Antibody substitutions at the surface of toxin YafO

YafO is a toxin from Enterobacterales bacteria. The site considered here is mostly helical, with neighbouring strands and loops, and mixes nonpolar side chains with polar and positively charged ones.

The target sequence, possibly a single domain: MKALWNSDSYDKFLLPVFKVKPLWETSLLNDFISYKSSQFGTIPAIFGKDDVYTEPNSIVSSRLYHIHLMTGESDRKGKNKQNWTSNSALVYTKHIKADDVYSLLAIFPTNAHSFARNNVIMKELASYANKFHKNPNP

The starting antibody Fv, with heavy-chain and light-chain variable domains: VH: QITLKESGPTLVKPTQTLTLTCTFSGFSRPFSFIAASWIRQPPGKALEWLASILFNNFKAYNPSLKSRLTVTKDTSKNQVVLTMTNMDPVDTATYYCARVLVPDFDYWGQGTLVTVSS VL: DIQMTQSPSSLSTSVGDRVTITCRASQDISGWLAWYQQKPGKAPKLLIYDATSLESGVASRFSGSGSGTDFTFTISSLQPEDVATYFCQQQYDNSATFGQGTKLEIK

Folding the sequences together gives this model.
Amino acid sequence: MKALWNSDSYDKFLLPVFKVKPLWETSLLNDFISYKSSQFGTIPAIFGKDDVYTEPNSIVSSRLYHIHLMTGESDRKGKNKQNWTSNSALVYTKHIKADDVYSLLAIFPTNAHSFARNNVIMKELASYANKFHKNPNP
Amino acid sequence: QITLKESGPTLVKPTQTLTLTCTFSGFSRPFSFIAASWIRQPPGKALEWLASILFNNFKAYNPSLKSRLTVTKDTSKNQVVLTMTNMDPVDTATYYCARVLVPDFDYWGQGTLVTVSS
Amino acid sequence: DIQMTQSPSSLSTSVGDRVTITCRASQDISGWLAWYQQKPGKAPKLLIYDATSLESGVASRFSGSGSGTDFTFTISSLQPEDVATYFCQQQYDNSATFGQGTKLEIK
Repeated sequence: MKALWNSDSYDKFLLPVFKVKPLWETSLLNDFISYKSSQFGTIPAIFGKDDVYTEPNSIVSSRLYHIHLMTGESDRKGKNKQNWTSNSALVYTKHIKADDVYSLLAIFPTNAHSFARNNVIMKELASYANKFHKNPNP
Repeated sequence: QITLKESGPTLVKPTQTLTLTCTFSGFSRPFSFIAASWIRQPPGKALEWLASILFNNFKAYNPSLKSRLTVTKDTSKNQVVLTMTNMDPVDTATYYCARVLVPDFDYWGQGTLVTVSS
Repeated sequence: DIQMTQSPSSLSTSVGDRVTITCRASQDISGWLAWYQQKPGKAPKLLIYDATSLESGVASRFSGSGSGTDFTFTISSLQPEDVATYFCQQQYDNSATFGQGTKLEIK
């Protein structure tokens, strides 16, 4: 099990968030590792719905996922955390060749739905994901 | 090493439905994670993408052919299946399946020639 | 609908020569482009991905350059085994449009 902040996306999509929320660089990474290592058996309190991006359709092959971050203004309907939504997201991908290797690409700390509708941003993240997938030794 | 093999009829009459099967072997990941495409090449002409089936069963079709195409995945048989309706002599081509590796086609089958004639 | 215009359509040159093939996209596709080699009777083989990156196991004499709308494929020193048809492919949308191909021959 391996997960790292993506080095290509770091300066644009991660560092600005960590300057405001510096503890997140360690705590979200640890939570993500715990979450994926348990095969969804243990879901950290900050994580809600975990789903794939399908828009724009041209990025689907890049296998971008997002986890809703349950910060402040969020919607916790029932006990099933897959129904928990927010306007904050952690964007990641899983390596298509290597077992259980992940790259964490971006955090949308607010306005996650608006960022997801921005095709320029989504194709940029998809390009970073594609580079990660083509690396034989991630 | 992943390998792909196309199978199906080599002769089809006009108006008939073509069904082609791509069988995968030599893969180490669950077949549900495999993404594949169908591409054809008329003799002496350019490659033409037909359809893709990606992970999570997301499907995309060539817009000019969309009404004639269906792509499906059978995980129990490790197969991807293309169906193309209302075949015409202009559809005579070598048909390839290929694995999609983001978003490139990194492994191809050997291809199968399909002739459409009376 | 993204059109790919590839040139030249055919090229005949000598062993050791530098070969240049171009592709032009009808719109900005950033770096979402691949180059394939196809020998007669064979399936295409991926050479260059992401416009400039060499696929594993491909000879270093092959290279790609460009972004946006104009892309170039280069063989630095033509070898006899490079006789083939070469195709570019845009990957910006799901249509996966190919260029018409460039047939490369030895004089």

All structures and binding changes below are computed predictions, and none has been measured. Residues are numbered sequentially along each chain, without an antibody numbering scheme. Each trial modifies the template, meaning the best design so far.

Problem: Is the heavy-chain L101F variant going to bind the target worse?

Solution: No, it is predicted to bind better. In CDR-H3, the leucine rests against target I96 and K97. Phenylalanine keeps both and also reaches target H133 and K134, so the larger ring probably helps by bridging the loop and the helix. Heavy-chain R29 also gains a hydrogen bond to the backbone of target I96. This variant becomes the template.

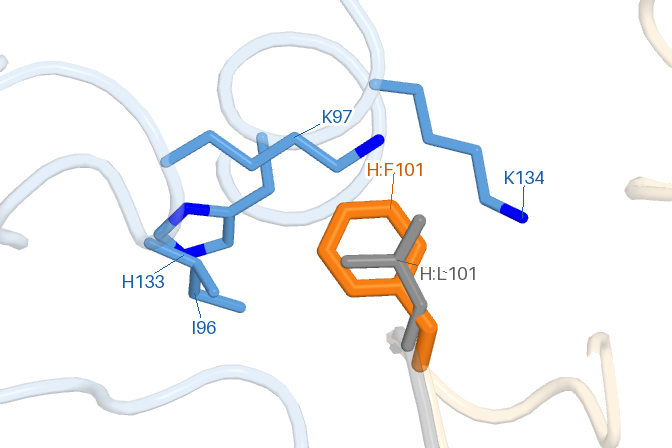
Heavy-chain L101F, with the old side chain in gray, the new one in orange, and target I96, K97, H133 and K134 in blue. Each close-up shows one of several predicted models, with close polar atoms joined by dashes; the text goes by what most predictions agree on, which may be fewer bonds.

Problem: Up, down or flat: how does heavy-chain N56K with light-chain A96Y affect binding?

Solution: Up, in the model. The CDR-H2 asparagine grazes target V52 and Y65, while lysine grazes only Y65. In CDR-L3, tyrosine brushes target S58, where alanine has no lasting contact. These faint contacts do not explain the gain, particularly as some packing is lost elsewhere. Both substitutions are carried forward.

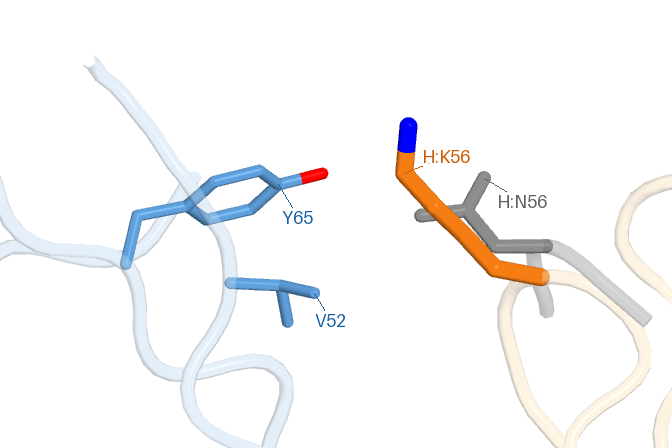
Heavy-chain N56K beside target V52 and Y65.

Problem: After heavy-chain F55W/F101L, does binding go down?

Solution: Yes, predicted binding goes down. In CDR-H2, tryptophan keeps the phenylalanine's packing against target V52, R63 and Y65 and adds a hydrogen bond to the backbone of V60. Leucine at 101 trades packing against target K134 for a backbone hydrogen bond. Given the first trial, losing that ring is a plausible cause, though tryptophan's own effect is unknown. The template stays.

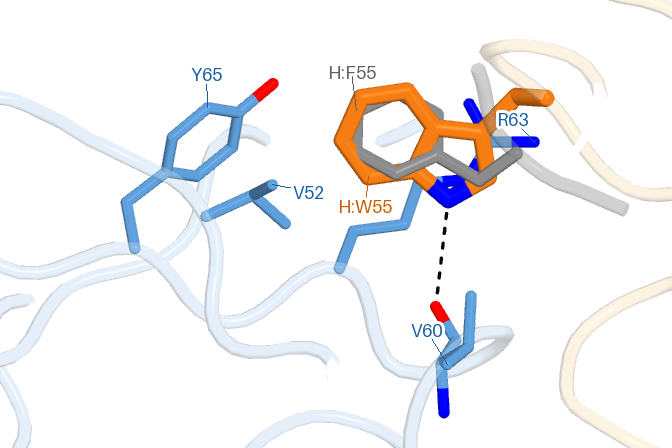
Heavy-chain F55W among target V52, V60, R63 and Y65.

Problem: Would you expect heavy-chain F55T/F58T to destabilise the complex?

Solution: Yes, it is predicted to be far less stable. In the template's CDR-H2, F55 lies against target V52, R63 and Y65, and F58 covers target T54, N57 and V60. The variant cannot be placed reliably on the target, so its contacts are unknown. Two small, polar threonines probably cannot cover the surface that the rings do. Neither is kept.

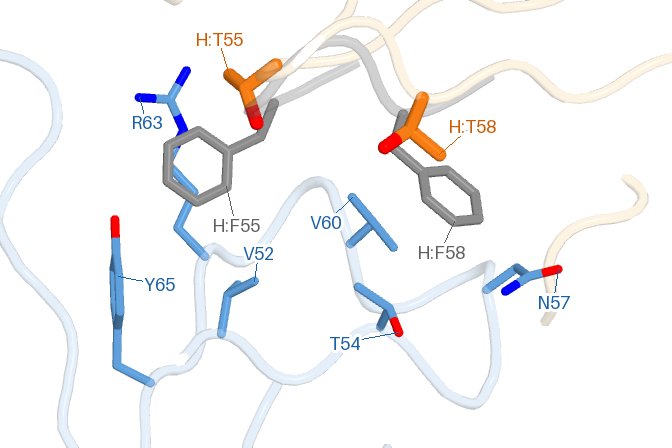
Heavy-chain F55T/F58T laid onto the template's pose, with target V52, T54, N57, V60, R63 and Y65.

Problem: Does light-chain W32E show enhanced affinity over the template?

Solution: No, predicted affinity is greatly diminished. This CDR-L1 tryptophan lies along a target helix at K123, A126 and S127, and with glutamate the model finds no dependable binding arrangement. An acid near a lysine can look attractive, but this patch seems to need a broad ring against the alanine and the lysine's hydrocarbon stem. Tryptophan stays.

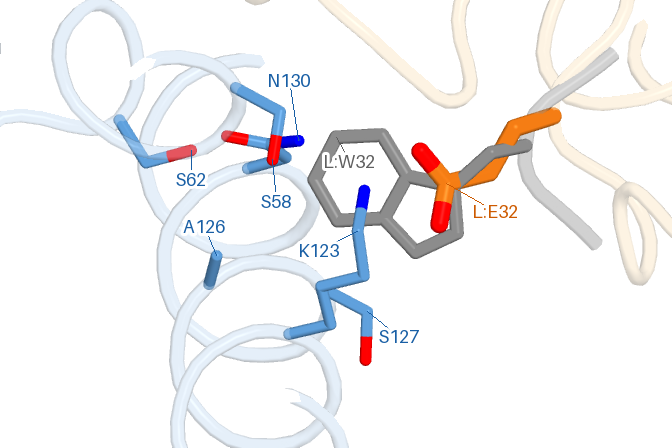
Light-chain W32E with nearby target residues including K123, A126 and S127.

Problem: Can I order heavy-chain F33E/P103T without worrying about losing binding?

Solution: Yes, as far as the prediction goes: binding should improve. In CDR-H1, both phenylalanine and glutamate only skim target R63. In CDR-H3, proline grazes target S61 and N130, whereas threonine hydrogen-bonds to target K134. That lysine also gains a salt bridge with light-chain D50 and packing from heavy-chain V102, while some contacts with target V52, N57 and V60 disappear. Closer engagement of K134 may help, as may negative charge near R63, but the effects cannot be separated. Both substitutions enter the template.

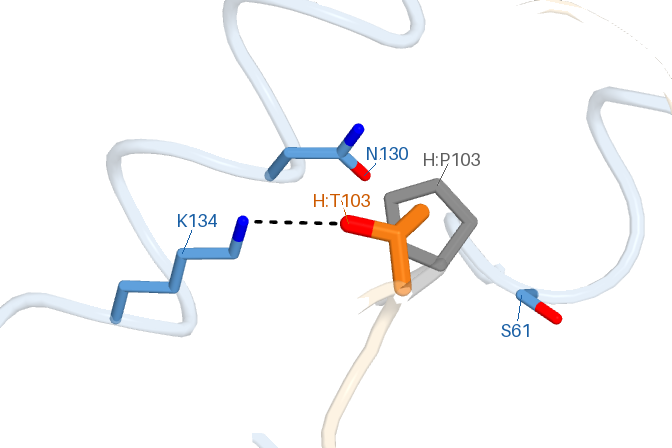
Heavy-chain P103T near target S61, N130 and K134.

Problem: Is heavy-chain R29L with light-chain N94D going to bind worse?

Solution: No, about equally in the model. The CDR-H1 arginine hydrogen-bonds to the backbone of target K97, and the CDR-L3 asparagine to that of target N57. Each replacement rests against the same partner without the bond. Target K134 also loses its links to heavy-chain T103 and light-chain D50, suggesting that these polar contacts are dispensable or offset by new packing. The template is unchanged.

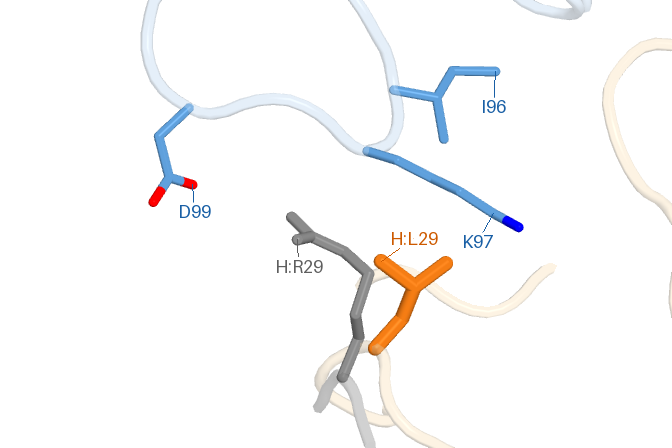
Heavy-chain R29L beside target I96, K97 and D99.

Problem: Does heavy-chain A35D send binding up, send it down or leave it flat?

Solution: Down, by prediction. The CDR-H1 alanine makes no consistent target contact, while aspartate forms a salt bridge with target R63. Heavy-chain T103 and light-chain D50 let go of target K134, but the previous trial tolerates that, so the contacts do not fully explain the drop. Perhaps stripping water from the new charge costs more than the bridge repays in this setting. The template keeps alanine.

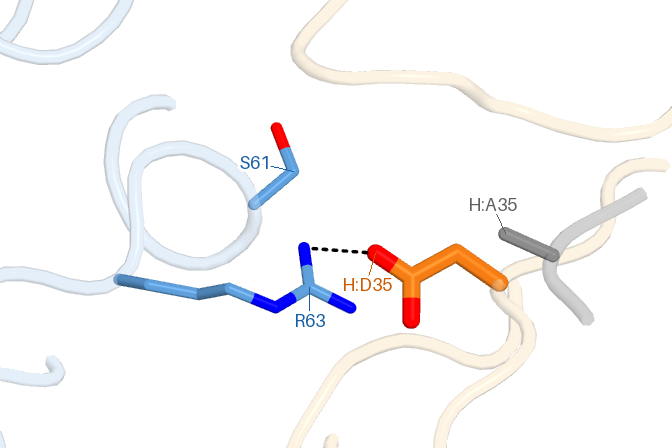
Heavy-chain A35D near target S61 and R63.

Problem: After heavy-chain F101Y and light-chain N94Q, does binding fall?

Solution: No, computed binding stays level. Tyrosine sits against target I96, K97 and K134 just as phenylalanine does, suggesting that either ring can serve. Glutamine still hydrogen-bonds to target N57, though no longer to its backbone, and adds some packing there. Neither substitution is adopted.

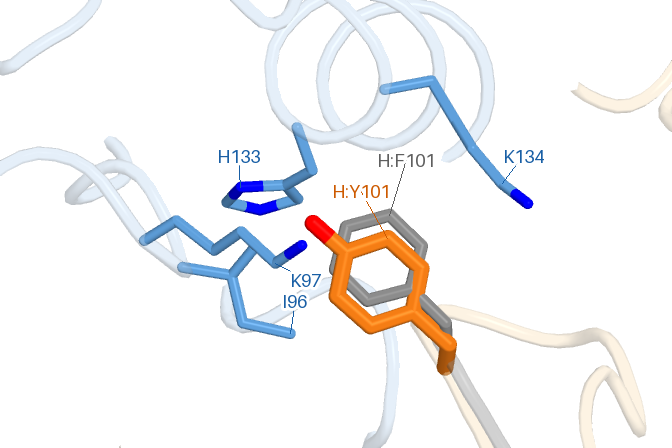
Heavy-chain F101Y among target I96, K97, H133 and K134.

Problem: Would you expect light-chain Y49W/Y92Q to destabilise the complex?

Solution: Yes, the model predicts a large loss of stability. At framework position 49, either ring leans on target K134. In CDR-L3, Y92 lies against target K123 and bonds to it through its own backbone, while glutamine offers a hydrogen bond without the packing. Losing that aromatic cover may be costly, though the bulkier tryptophan could also matter, as K134 loses other partners. The template retains both tyrosines.

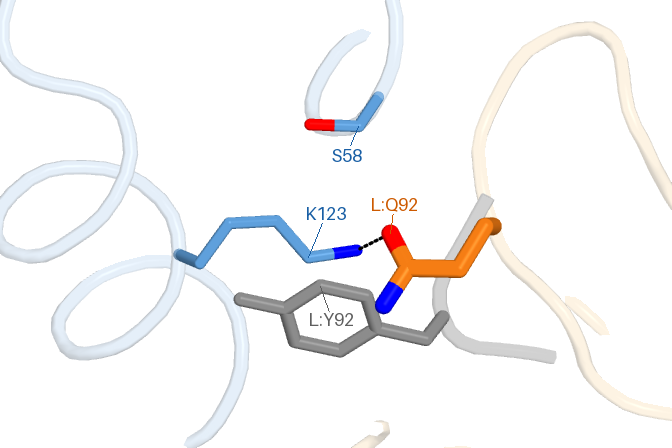
Light-chain Y92Q beside target S58 and K123.

Problem: Does heavy-chain F55E/F101L have higher affinity than the template?

Solution: No, its expected affinity is far lower. The template's F55 covers target V60, R63 and Y65, and its F101 meets target I96, K97 and K134. No trustworthy arrangement emerges for the variant. The same leucine costs less when paired with F55W, which suggests that glutamate is a poor substitute for a ring at 55, even beside an arginine. The variant is set aside.

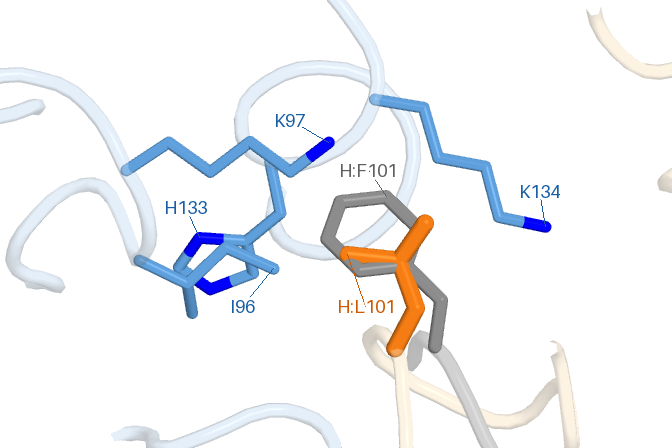
Heavy-chain F101L with target I96, K97, H133 and K134.

Problem: Can I order heavy-chain L54R/F55L and expect to keep binding?

Solution: No, binding is predicted to drop sharply. In CDR-H2, L54 only brushes target S61, whereas arginine hydrogen-bonds to target N57 and rests against V60. Next door, replacing F55 with leucine keeps contact with target R63 but gives up V60 and Y65. The missing ring is a likely cause, although arginine may also disturb its neighbours, since heavy-chain F58 loses target N57. The template stands.

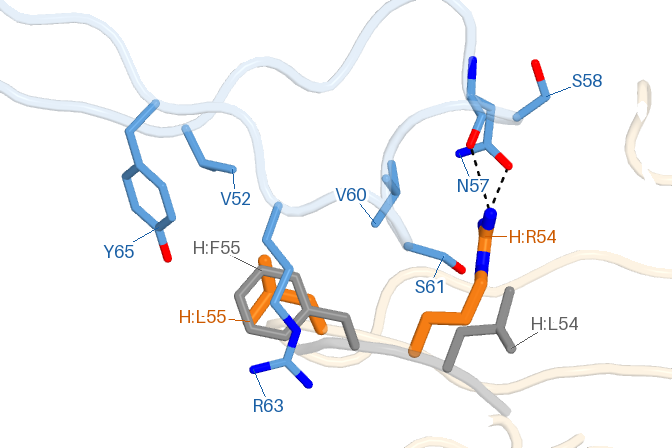
Heavy-chain L54R/F55L with target residues including N57, V60, S61, R63 and Y65.

Problem: Is heavy-chain A35D/V100E/T103P going to bind the target worse?

Solution: No, better, according to the model. Aspartate again makes the salt bridge to target R63 that alanine cannot. In CDR-H3, glutamate grazes target S61 where valine has no regular contact, and proline exchanges threonine's bond to target K134 for light contact with S61 and N130. Meanwhile, heavy-chain E33 gains a backbone hydrogen bond to target R63, and heavy-chain R29 settles against target I96 and K97. Since A35D alone is unfavorable, the CDR-H3 changes may either accommodate it or outweigh its cost. All three are carried forward.

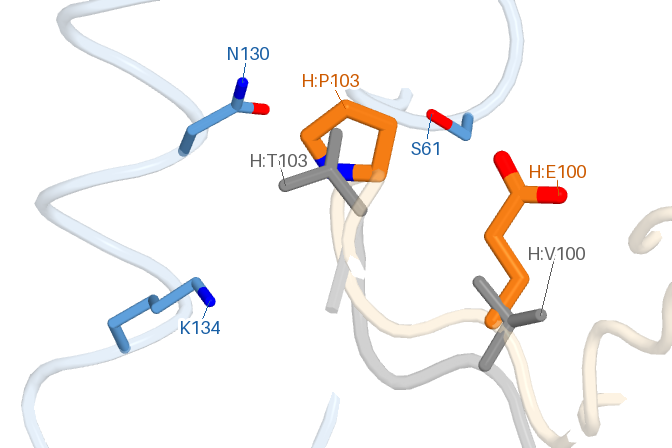
Heavy-chain V100E/T103P near target S61, N130 and K134.

Problem: Up, down or flat: what does heavy-chain R29K do to binding?

Solution: Flat, in the prediction. Arginine lies against target I96 and K97 and hydrogen-bonds to the backbone of I96, while lysine hardly reaches either. Together with the earlier leucine variant, this suggests that the arginine's contacts contribute little. The template keeps R29.

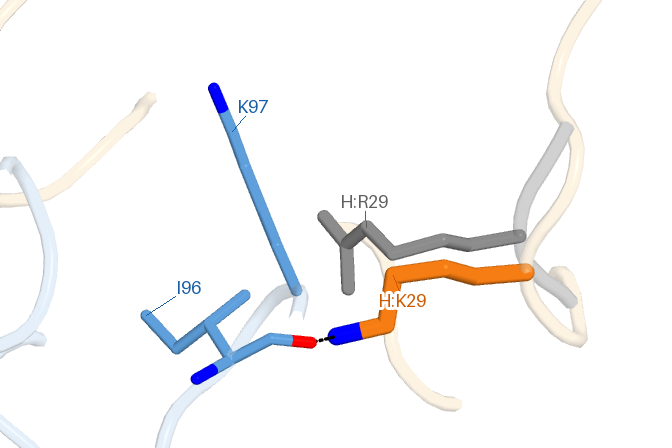
Heavy-chain R29K beside target I96 and K97.

Problem: With heavy-chain E33D/F55D and light-chain W32Y, does binding go down?

Solution: Yes, modelled binding falls a long way. In the template, heavy-chain E33 bonds through its backbone to target R63, heavy-chain F55 covers target V52, V60 and R63, and light-chain W32 spans target K123, A126 and S127. The variant's placement is too uncertain to assign new contacts. Removing one ring and shrinking another could weaken both patches, but no single substitution can be blamed. None is retained.

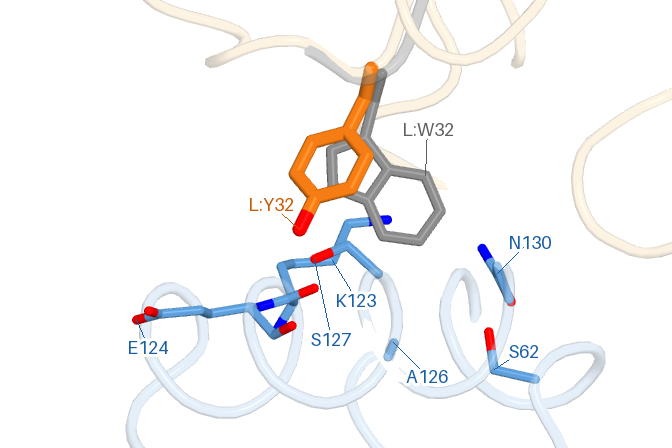
Light-chain W32Y laid onto the template's pose, with target residues including K123, A126 and S127.

Problem: Would you expect heavy-chain V102T to destabilise the complex?

Solution: No, predicted stability is about the same. This CDR-H3 valine nestles against target N130, H133 and K134, and threonine keeps the first two contacts. The side chains share a branched shape, which may matter more here than being entirely nonpolar. Valine remains.

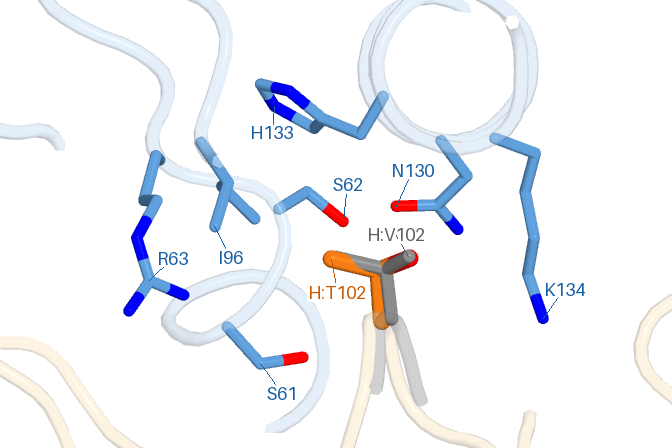
Heavy-chain V102T among target residues including N130, H133 and K134.

The best design overall carries heavy-chain F33E/A35D/N56K/V100E/L101F and light-chain A96Y, with heavy-chain position 103 back at its original proline. It is predicted to bind far better than the start, and its interface is modelled with confidence.

Its sequence: VH: QITLKESGPTLVKPTQTLTLTCTFSGFSRPFSEIDASWIRQPPGKALEWLASILFKNFKAYNPSLKSRLTVTKDTSKNQVVLTMTNMDPVDTATYYCAREFVPDFDYWGQGTLVTVSS VL: DIQMTQSPSSLSTSVGDRVTITCRASQDISGWLAWYQQKPGKAPKLLIYDATSLESGVASRFSGSGSGTDFTFTISSLQPEDVATYFCQQQYDNSYTFGQGTKLEIK

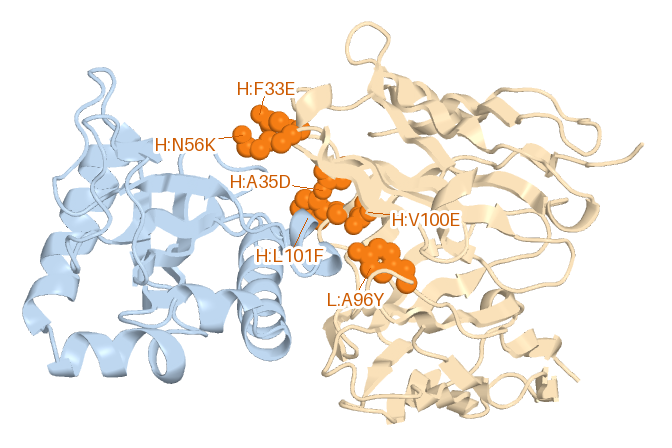
The whole final complex, with the target in pale blue, the binder in pale orange and side chains that differ from the start as orange spheres.

Against this target, the predictions favor aromatic side chains on three patches. The clearest cases, each tested alone, are light-chain W32 along the target helix at K123, A126 and S127, and heavy-chain F101 between target I96 and K134, where tyrosine also appears acceptable. On the patch around target V52, V60 and R63, every variant replacing heavy-chain F55 fares worse, though always alongside other substitutions. Heavy-chain F58 and light-chain Y92 look worth keeping on similar but thinner evidence.

Around those rings, the predictions allow a small branched residue at heavy-chain 102 and some variety at heavy-chain 29 and light-chain 94. They favor the design with acids at heavy-chain 33, 35 and 100, near target R63 and S61, but those gains appear only in combinations. They argue against exchanging the interface rings for smaller or charged side chains, and against assuming that a new salt bridge or hydrogen bond is an improvement by itself.